Client: The target is a DUF86 domain-containing protein from Bacteroidota, and its site mixes oily side chains with charged ones. How can a minibinder cover the former without stranding the latter away from water?

Target: MDKPSDKQRILHILKAIHLIEDFVLNIDEPEFIEDIKLQSAIQYQFLVIGEATKYIDDAILKKYNYPWHIPKSFRNFIIHEYHGVKMERIYYASKDLEKLKTQIQLILKNEFNS

Starting binder: NLKKKYKNLNPEEAKDALPDLVEMLLKAEEDDEEVKEAMFNAIDAEGIKDKFKEKMKEIVEEGMKEAKFFSMYRLLHETAKEAEEELKQ

The predicted pose of the binder on its target:
Amino acid sequence: MDKPSDKQRILHILKAIHLIEDFVLNIDEPEFIEDIKLQSAIQYQFLVIGEATKYIDDAILKKYNYPWHIPKSFRNFIIHEYHGVKMERIYYASKDLEKLKTQIQLILKNEFNS
Amino acid sequence: NLKKKYKNLNPEEAKDALPDLVEMLLKAEEDDEEVKEAMFNAIDAEGIKDKFKEKMKEIVEEGMKEAKFFSMYRLLHETAKEAEEELKQ
């Protein structure tokens, strides 16, 4: 039990997506840009998503038609460019998670609950 | 200089360039309009039918307008697979 299972990694991604959705609910871009605590909270959730995606077995992920390198690349970008990160890009990403969420839900249903 | 780097691509280079260009949009590394122009050049250089090139350009325009860059890359990826499958027939 030293490492999360792939099922646990999927659940971590799903929870992170739900938290992002809750955190930005009824928040417009100007409000996000002015809220350093919200910015930090959202960035952390994207790091969770990218990290978990990196370690899920590719044999599972490749069954699903989604460009899985996107969340991985976004995590790496946040880590390496933190002082130069344009917060509007973080905000846009927070509003563009619906397809990722549906694919994660399908993985949970098809690979781990039947 | 994006214009210089993404000018005169062969079809294989064009196919490989689109993921990198969307990543630039996600990271805001370059001016958005310059990246868009480079994306159009890469789409034009692909060895796919014009109807798929038109569809890809529409996806880029709509994704830029809506600031939906994750969705833009996903739709471009799906369209490229569709174009590739049609060539096999």
């Amino acid at each position: 039990m030293d490492k999360p299972s792939d099922k646990q990694r999927i659940l971590h991604i799903l929870k992170a997506i739900h938290l992002i959705e809750d955190f930005v609910l009824n928040i417009d871009e100007p409000e996000f840009i002015e809220d350093i605590k919200l910015q930090s909270a959202i960035q952390y959730q994207f790091l969770v998503i990218g990290e978990a995606t990196k370690y899920i077995d590719d044999a599972i992920l490749k069954k699903y038609n989604y460009p899985w390198h996107i969340p991985k690349s976004f995590r790496n970008f946040i880590i390496h460019e933190y002082h130069g990160v344009k917060m509007e890009r973080i905000y846009y990403a927070s509003k563009d998670l619906e397809k990722l969420k549906t694919q994660i839900q399908l993985i949970l249903k098809n690979e781990f609950n039947s | 200089n994006l214009k210089k780097k993404y000018k005169n691509l062969n079809p294989e280079e064009a196919k490989d360039a689109l993921p990198d260009l969307v990543e630039m949009l996600l990271k805001a590394e370059e001016d958005d309009e310059e990246v868009k122009e480079a994306m159009f050049n890469a789409i034009d250089a692909e060895g796919i039918k014009d109807k798929f090139k038109e569809k890809m350009k529409e996806i880029v325009e709509e994704g830029m307008k809506e600031a939906k860059f994750f969705s833009m890359y996903r739709l471009l990826h799906e369209t490229a697979k569709e174009a590739e499958e049609e060539l096999k027939q």

Consultant: We can compare each mutant with the incumbent, the best design so far. All structures and outcomes here are computed, not measured.

Client: What about binder L to W at position 26, with S to Y at position 71?

Consultant: The pair is expected to hurt. Binder L26 grazes target F74, F77 and R89, while binder S71 makes a backbone hydrogen bond to target D96. The mutant cannot be placed reliably; either larger ring might crowd the interface.

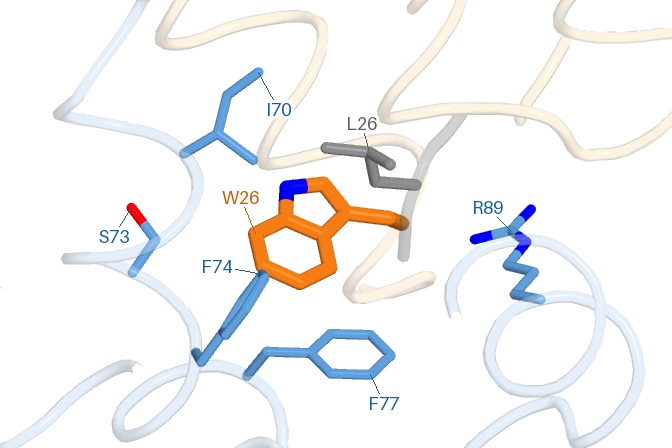
L to W at position 26, old side chain gray and new orange, with target F74, F77 and R89 in blue. Throughout, dashed lines are the polar contacts of just the one model drawn; the text follows the consensus of the predictions, so the two can differ.

Client: And D to Q at position 32?

Consultant: It scores about level with the start. Binder D32's salt bridge to target R89 goes, but binder E29 gains one to target K86, perhaps compensating. D32 stays.

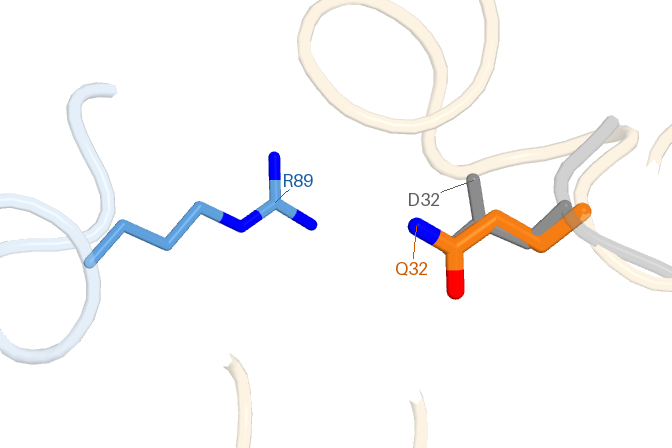
D to Q at position 32 beside target R89, the old binder overlaid on the new pose.

Client: L to P at position 26?

Consultant: That is a predicted loss. No trustworthy pose shows what becomes of leucine's light contacts. Proline lacks a backbone amide hydrogen and may disturb the first helix.

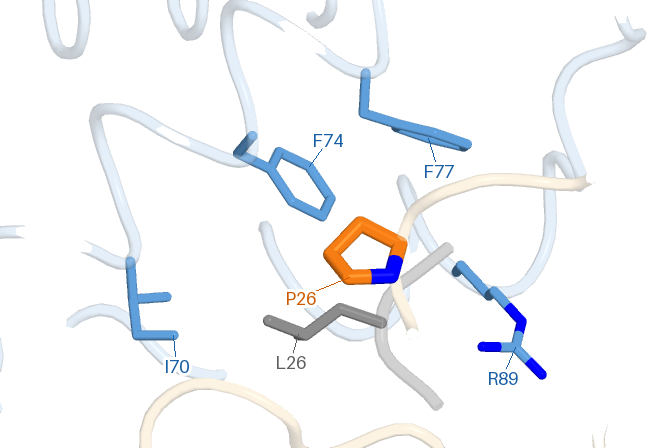
L to P at position 26, near target F74, F77 and R89.

Client: L to D at position 26, plus F to M at position 69?

Consultant: This mutant underperforms in silico, and its placement is uncertain. Aspartate could put charge beside the target's aromatic rings, and methionine removes the binder ring lying against target R89. Either could be responsible.

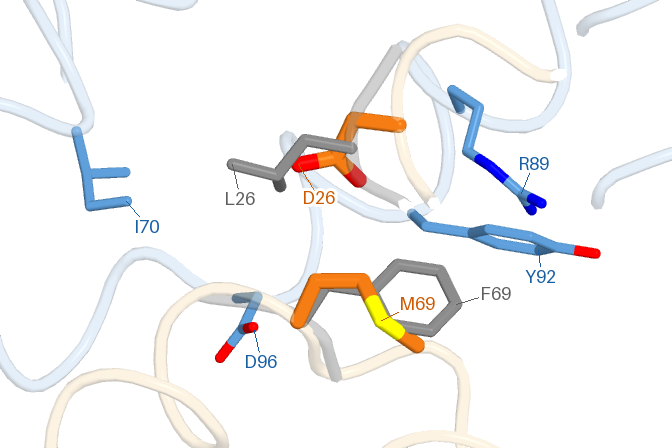
L to D at position 26 and F to M at position 69, overlaid on the earlier pose near target I70 and R89.

Client: A to Y at position 67, with Y to A at position 73?

Consultant: Together they score above the start and form the new incumbent. In a binder loop, Y67 rests against target Y92, which alanine hardly reached. In the fourth helix, A73 keeps target I70 but gives up P67 and H69. Binder V22 now meets target I70, and binder H77 meets target N65 and Y66. The binder may seat better, though neither replacement earns separate credit.

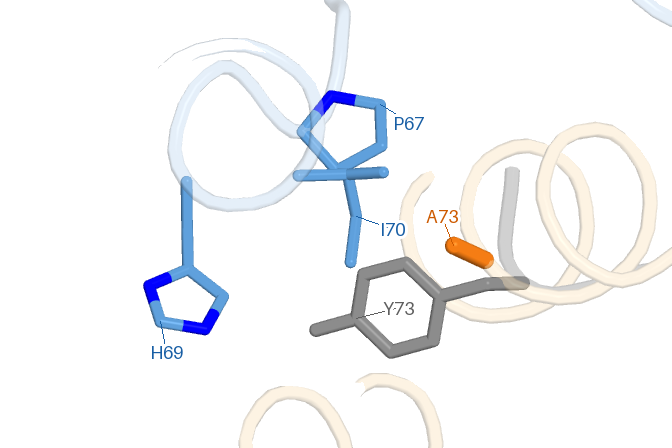
Y to A at position 73, with target P67, H69 and I70.

Client: E to W at position 66, and Y to D at position 67?

Consultant: The predicted loss is large, with no dependable pose. Binder E66 only skims target Y92, whereas Y67 lies against it. Losing that ring is a plausible cause, but so is tryptophan's bulk.

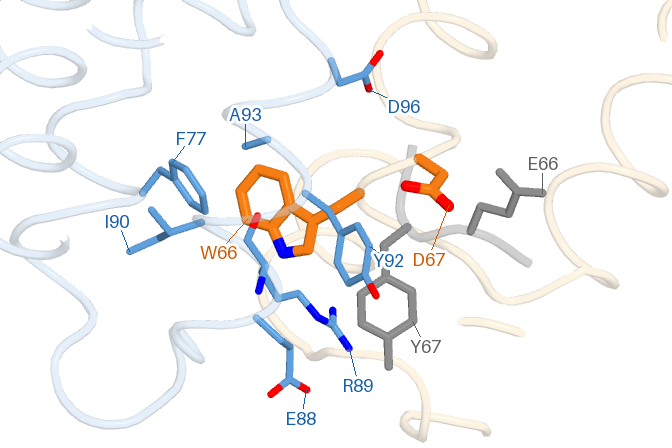
E to W at position 66 and Y to D at position 67, overlaid on the earlier pose near target Y92.

Client: How does V to R at position 22 fare?

Consultant: It scores far below the incumbent. Binder V22, in the first helix, touches target I70, and a long, charged side chain probably suits that oily neighbour poorly. Where arginine would sit is unresolved.

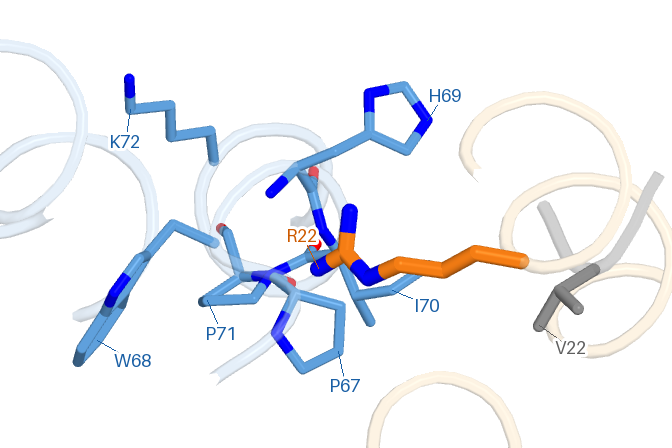
V to R at position 22, overlaid on the earlier pose near target H69 and I70.

Client: P to E at position 19?

Consultant: Essentially a tie, so the incumbent stands. Both residues lean on target H69. Other contacts shuffle, with binder L26 trading target F77 for F74.

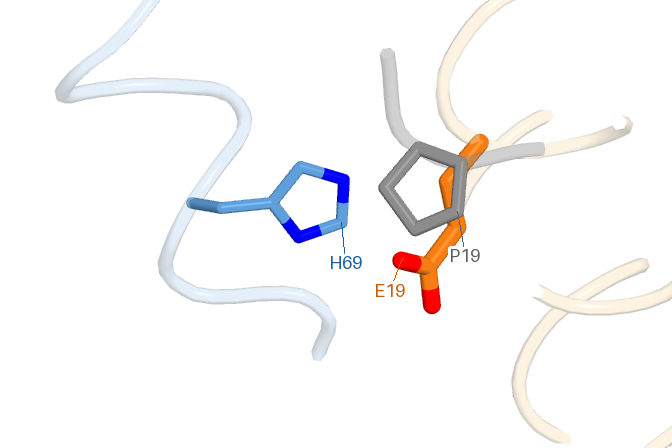
P to E at position 19, beside target H69.

Client: E to K at position 23, with Y to G at position 67?

Consultant: These are expected to hurt badly. Binder E23 hydrogen-bonds to target H69, whereas lysine rests on target S73. Glycine scarcely reaches target Y92, and binder V22 leaves target I70. The missing ring is again suspect, but is not isolated.

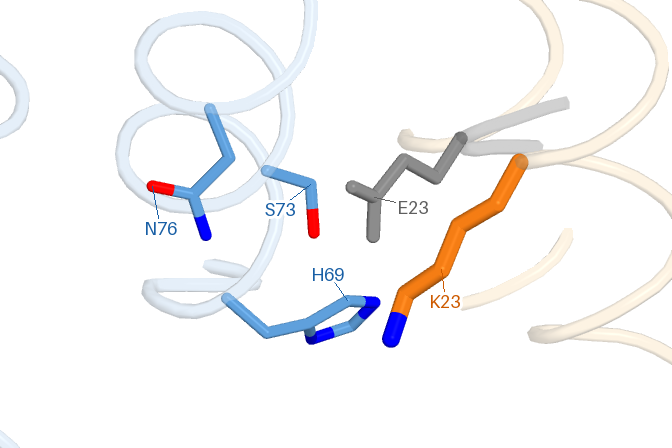
E to K at position 23, with target H69 and S73.

Client: F to Y at position 69, and E to K at position 78?

Consultant: The mutant scores below the incumbent. Either ring at binder position 69 meets target R89, the backbone bond to target D96 persists, and position 78 stays marginal to target N65. Binder P19 loses target H69, but the contacts offer no clear explanation.

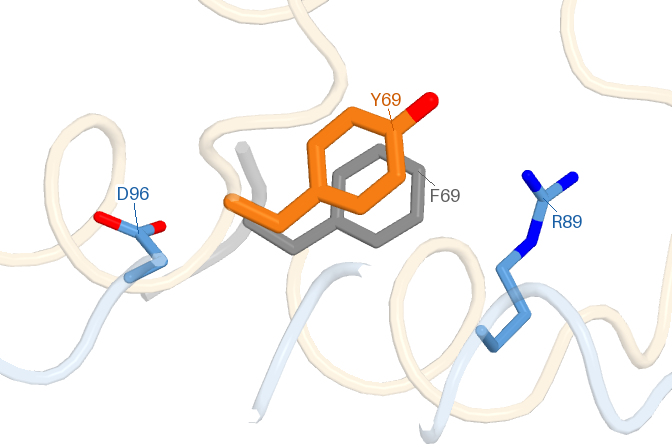
F to Y at position 69, with target R89 and D96.

Client: What of F to Y at position 70?

Consultant: It underperforms heavily in silico. Binder F70 nestles among target F46, I70, F74, A93, D96 and L97. Tyrosine loses F46, A93 and the backbone hydrogen bond to D96. This mostly nonpolar pocket probably cannot satisfy a buried hydroxyl.

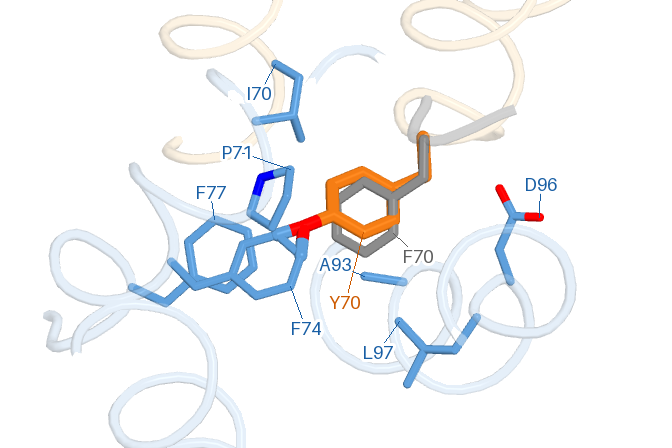
F to Y at position 70, among target I70, F74, A93, D96 and L97.

Client: E to L at position 23, plus L to V at position 25?

Consultant: Little change is predicted, and neither is kept. Binder L23 exchanges the hydrogen bond to target H69 for packing against I70 and S73, perhaps an even trade. Binder V25 retains the bond to target R89, which uses the backbone.

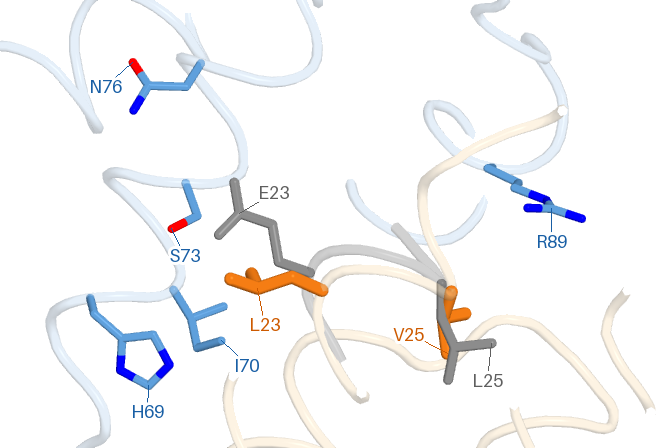
E to L at position 23 and L to V at position 25, with target H69, I70, S73 and R89.

Client: P to E at position 19, now with R to F at position 74?

Consultant: A large predicted gain, and both enter the incumbent. Binder E19 still touches target H69 and was neutral alone, which points to position 74. There, in the fourth helix, both arginine and phenylalanine contact target Y66, P67 and K99. Phenylalanine plausibly fits the two rings better while removing a positive charge near the lysine.

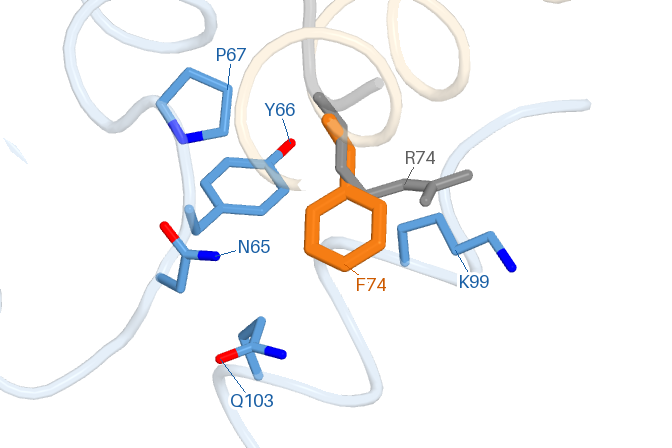
R to F at position 74, with target Y66, P67 and K99.

Client: K to G at position 27, with F to E at position 74?

Consultant: This combination is expected to hurt. Glycine gives up binder K27's packing against target F77. Binder E74 keeps the ring's neighbours and adds a hydrogen bond to target Y66, while binder F69 loses its backbone bond to target D96. New polar contacts may not repay burying a charge, or glycine may loosen the helix.

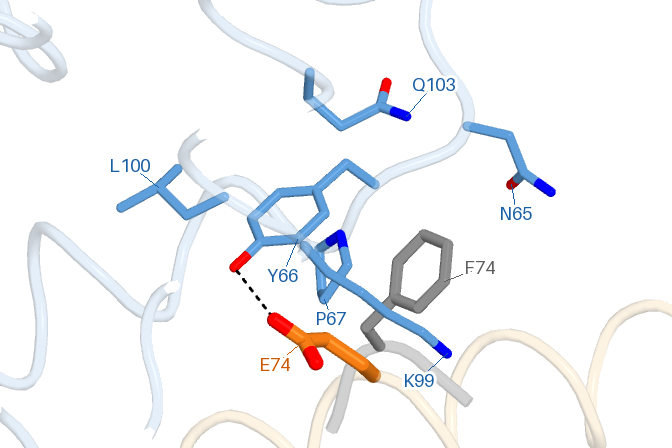
F to E at position 74, with target Y66, P67 and K99.

Client: A to G at position 28?

Consultant: It outperforms the incumbent in silico and takes its place. This binder loop residue largely withdraws from target K86 and R89, while binder K27 gains a salt bridge to target E81. Glycine's flexibility may allow that, although binder E29 also approaches E81's like charge, so the explanation is tentative.

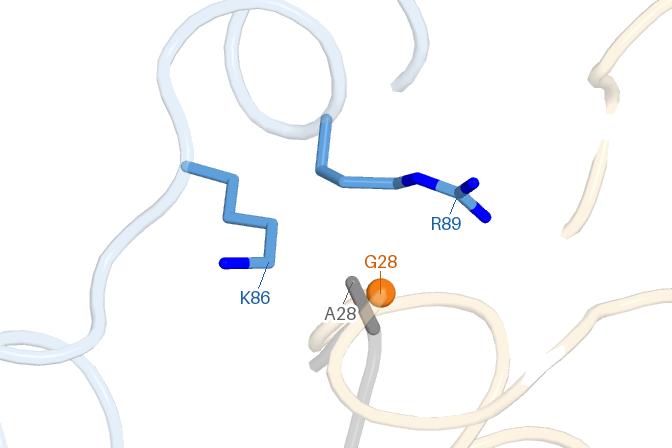
A to G at position 28, near target K86 and R89.

Client: E to Q at position 78?

Consultant: The prediction hardly moves, and E78 stays. Both side chains merely brush target N65, suggesting a peripheral position.

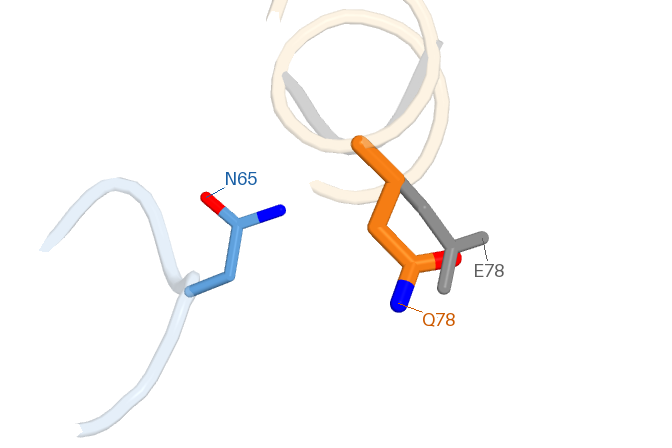
E to Q at position 78, beside target N65.

Client: Which design is best overall?

Consultant: The one carrying E19, G28, Y67, A73 and F74, which scores far above the start and has a confidently modelled interface.

Its sequence: NLKKKYKNLNPEEAKDALEDLVEMLLKGEEDDEEVKEAMFNAIDAEGIKDKFKEKMKEIVEEGMKEYKFFSMAFLLHETAKEAEEELKQ

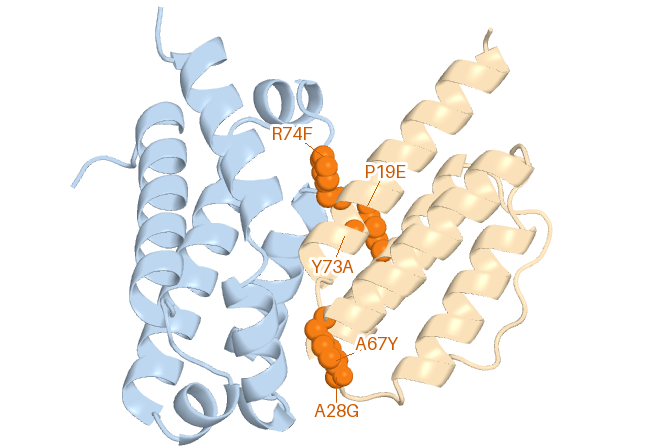
The final complex, target pale blue and binder pale orange, with side chains differing from the start as orange spheres.

Client: So what does this target want?

Consultant: The predictions favor aromatic packing: binder F70 in the pocket around target I70, F74 and L97, and binder F74 against target Y66, P67 and K99. Paired replacements also support binder Y67 on target Y92, binder F69 on target R89, and a small residue at binder position 73.

Around these, they favor modest nonpolar side chains at binder positions 22 and 26, and glycine at 28. Target charges find partners: D96 hydrogen-bonds to the backbone of binder positions 69 to 71, R89 pairs with binder D32, and E81 with binder K27. Binder positions 19, 32 and 78 tolerate some change.

They disfavor a hydroxyl on binder F70, arginine at 22, proline at 26 and, probably, either charge at 74 or losing the ring at 67.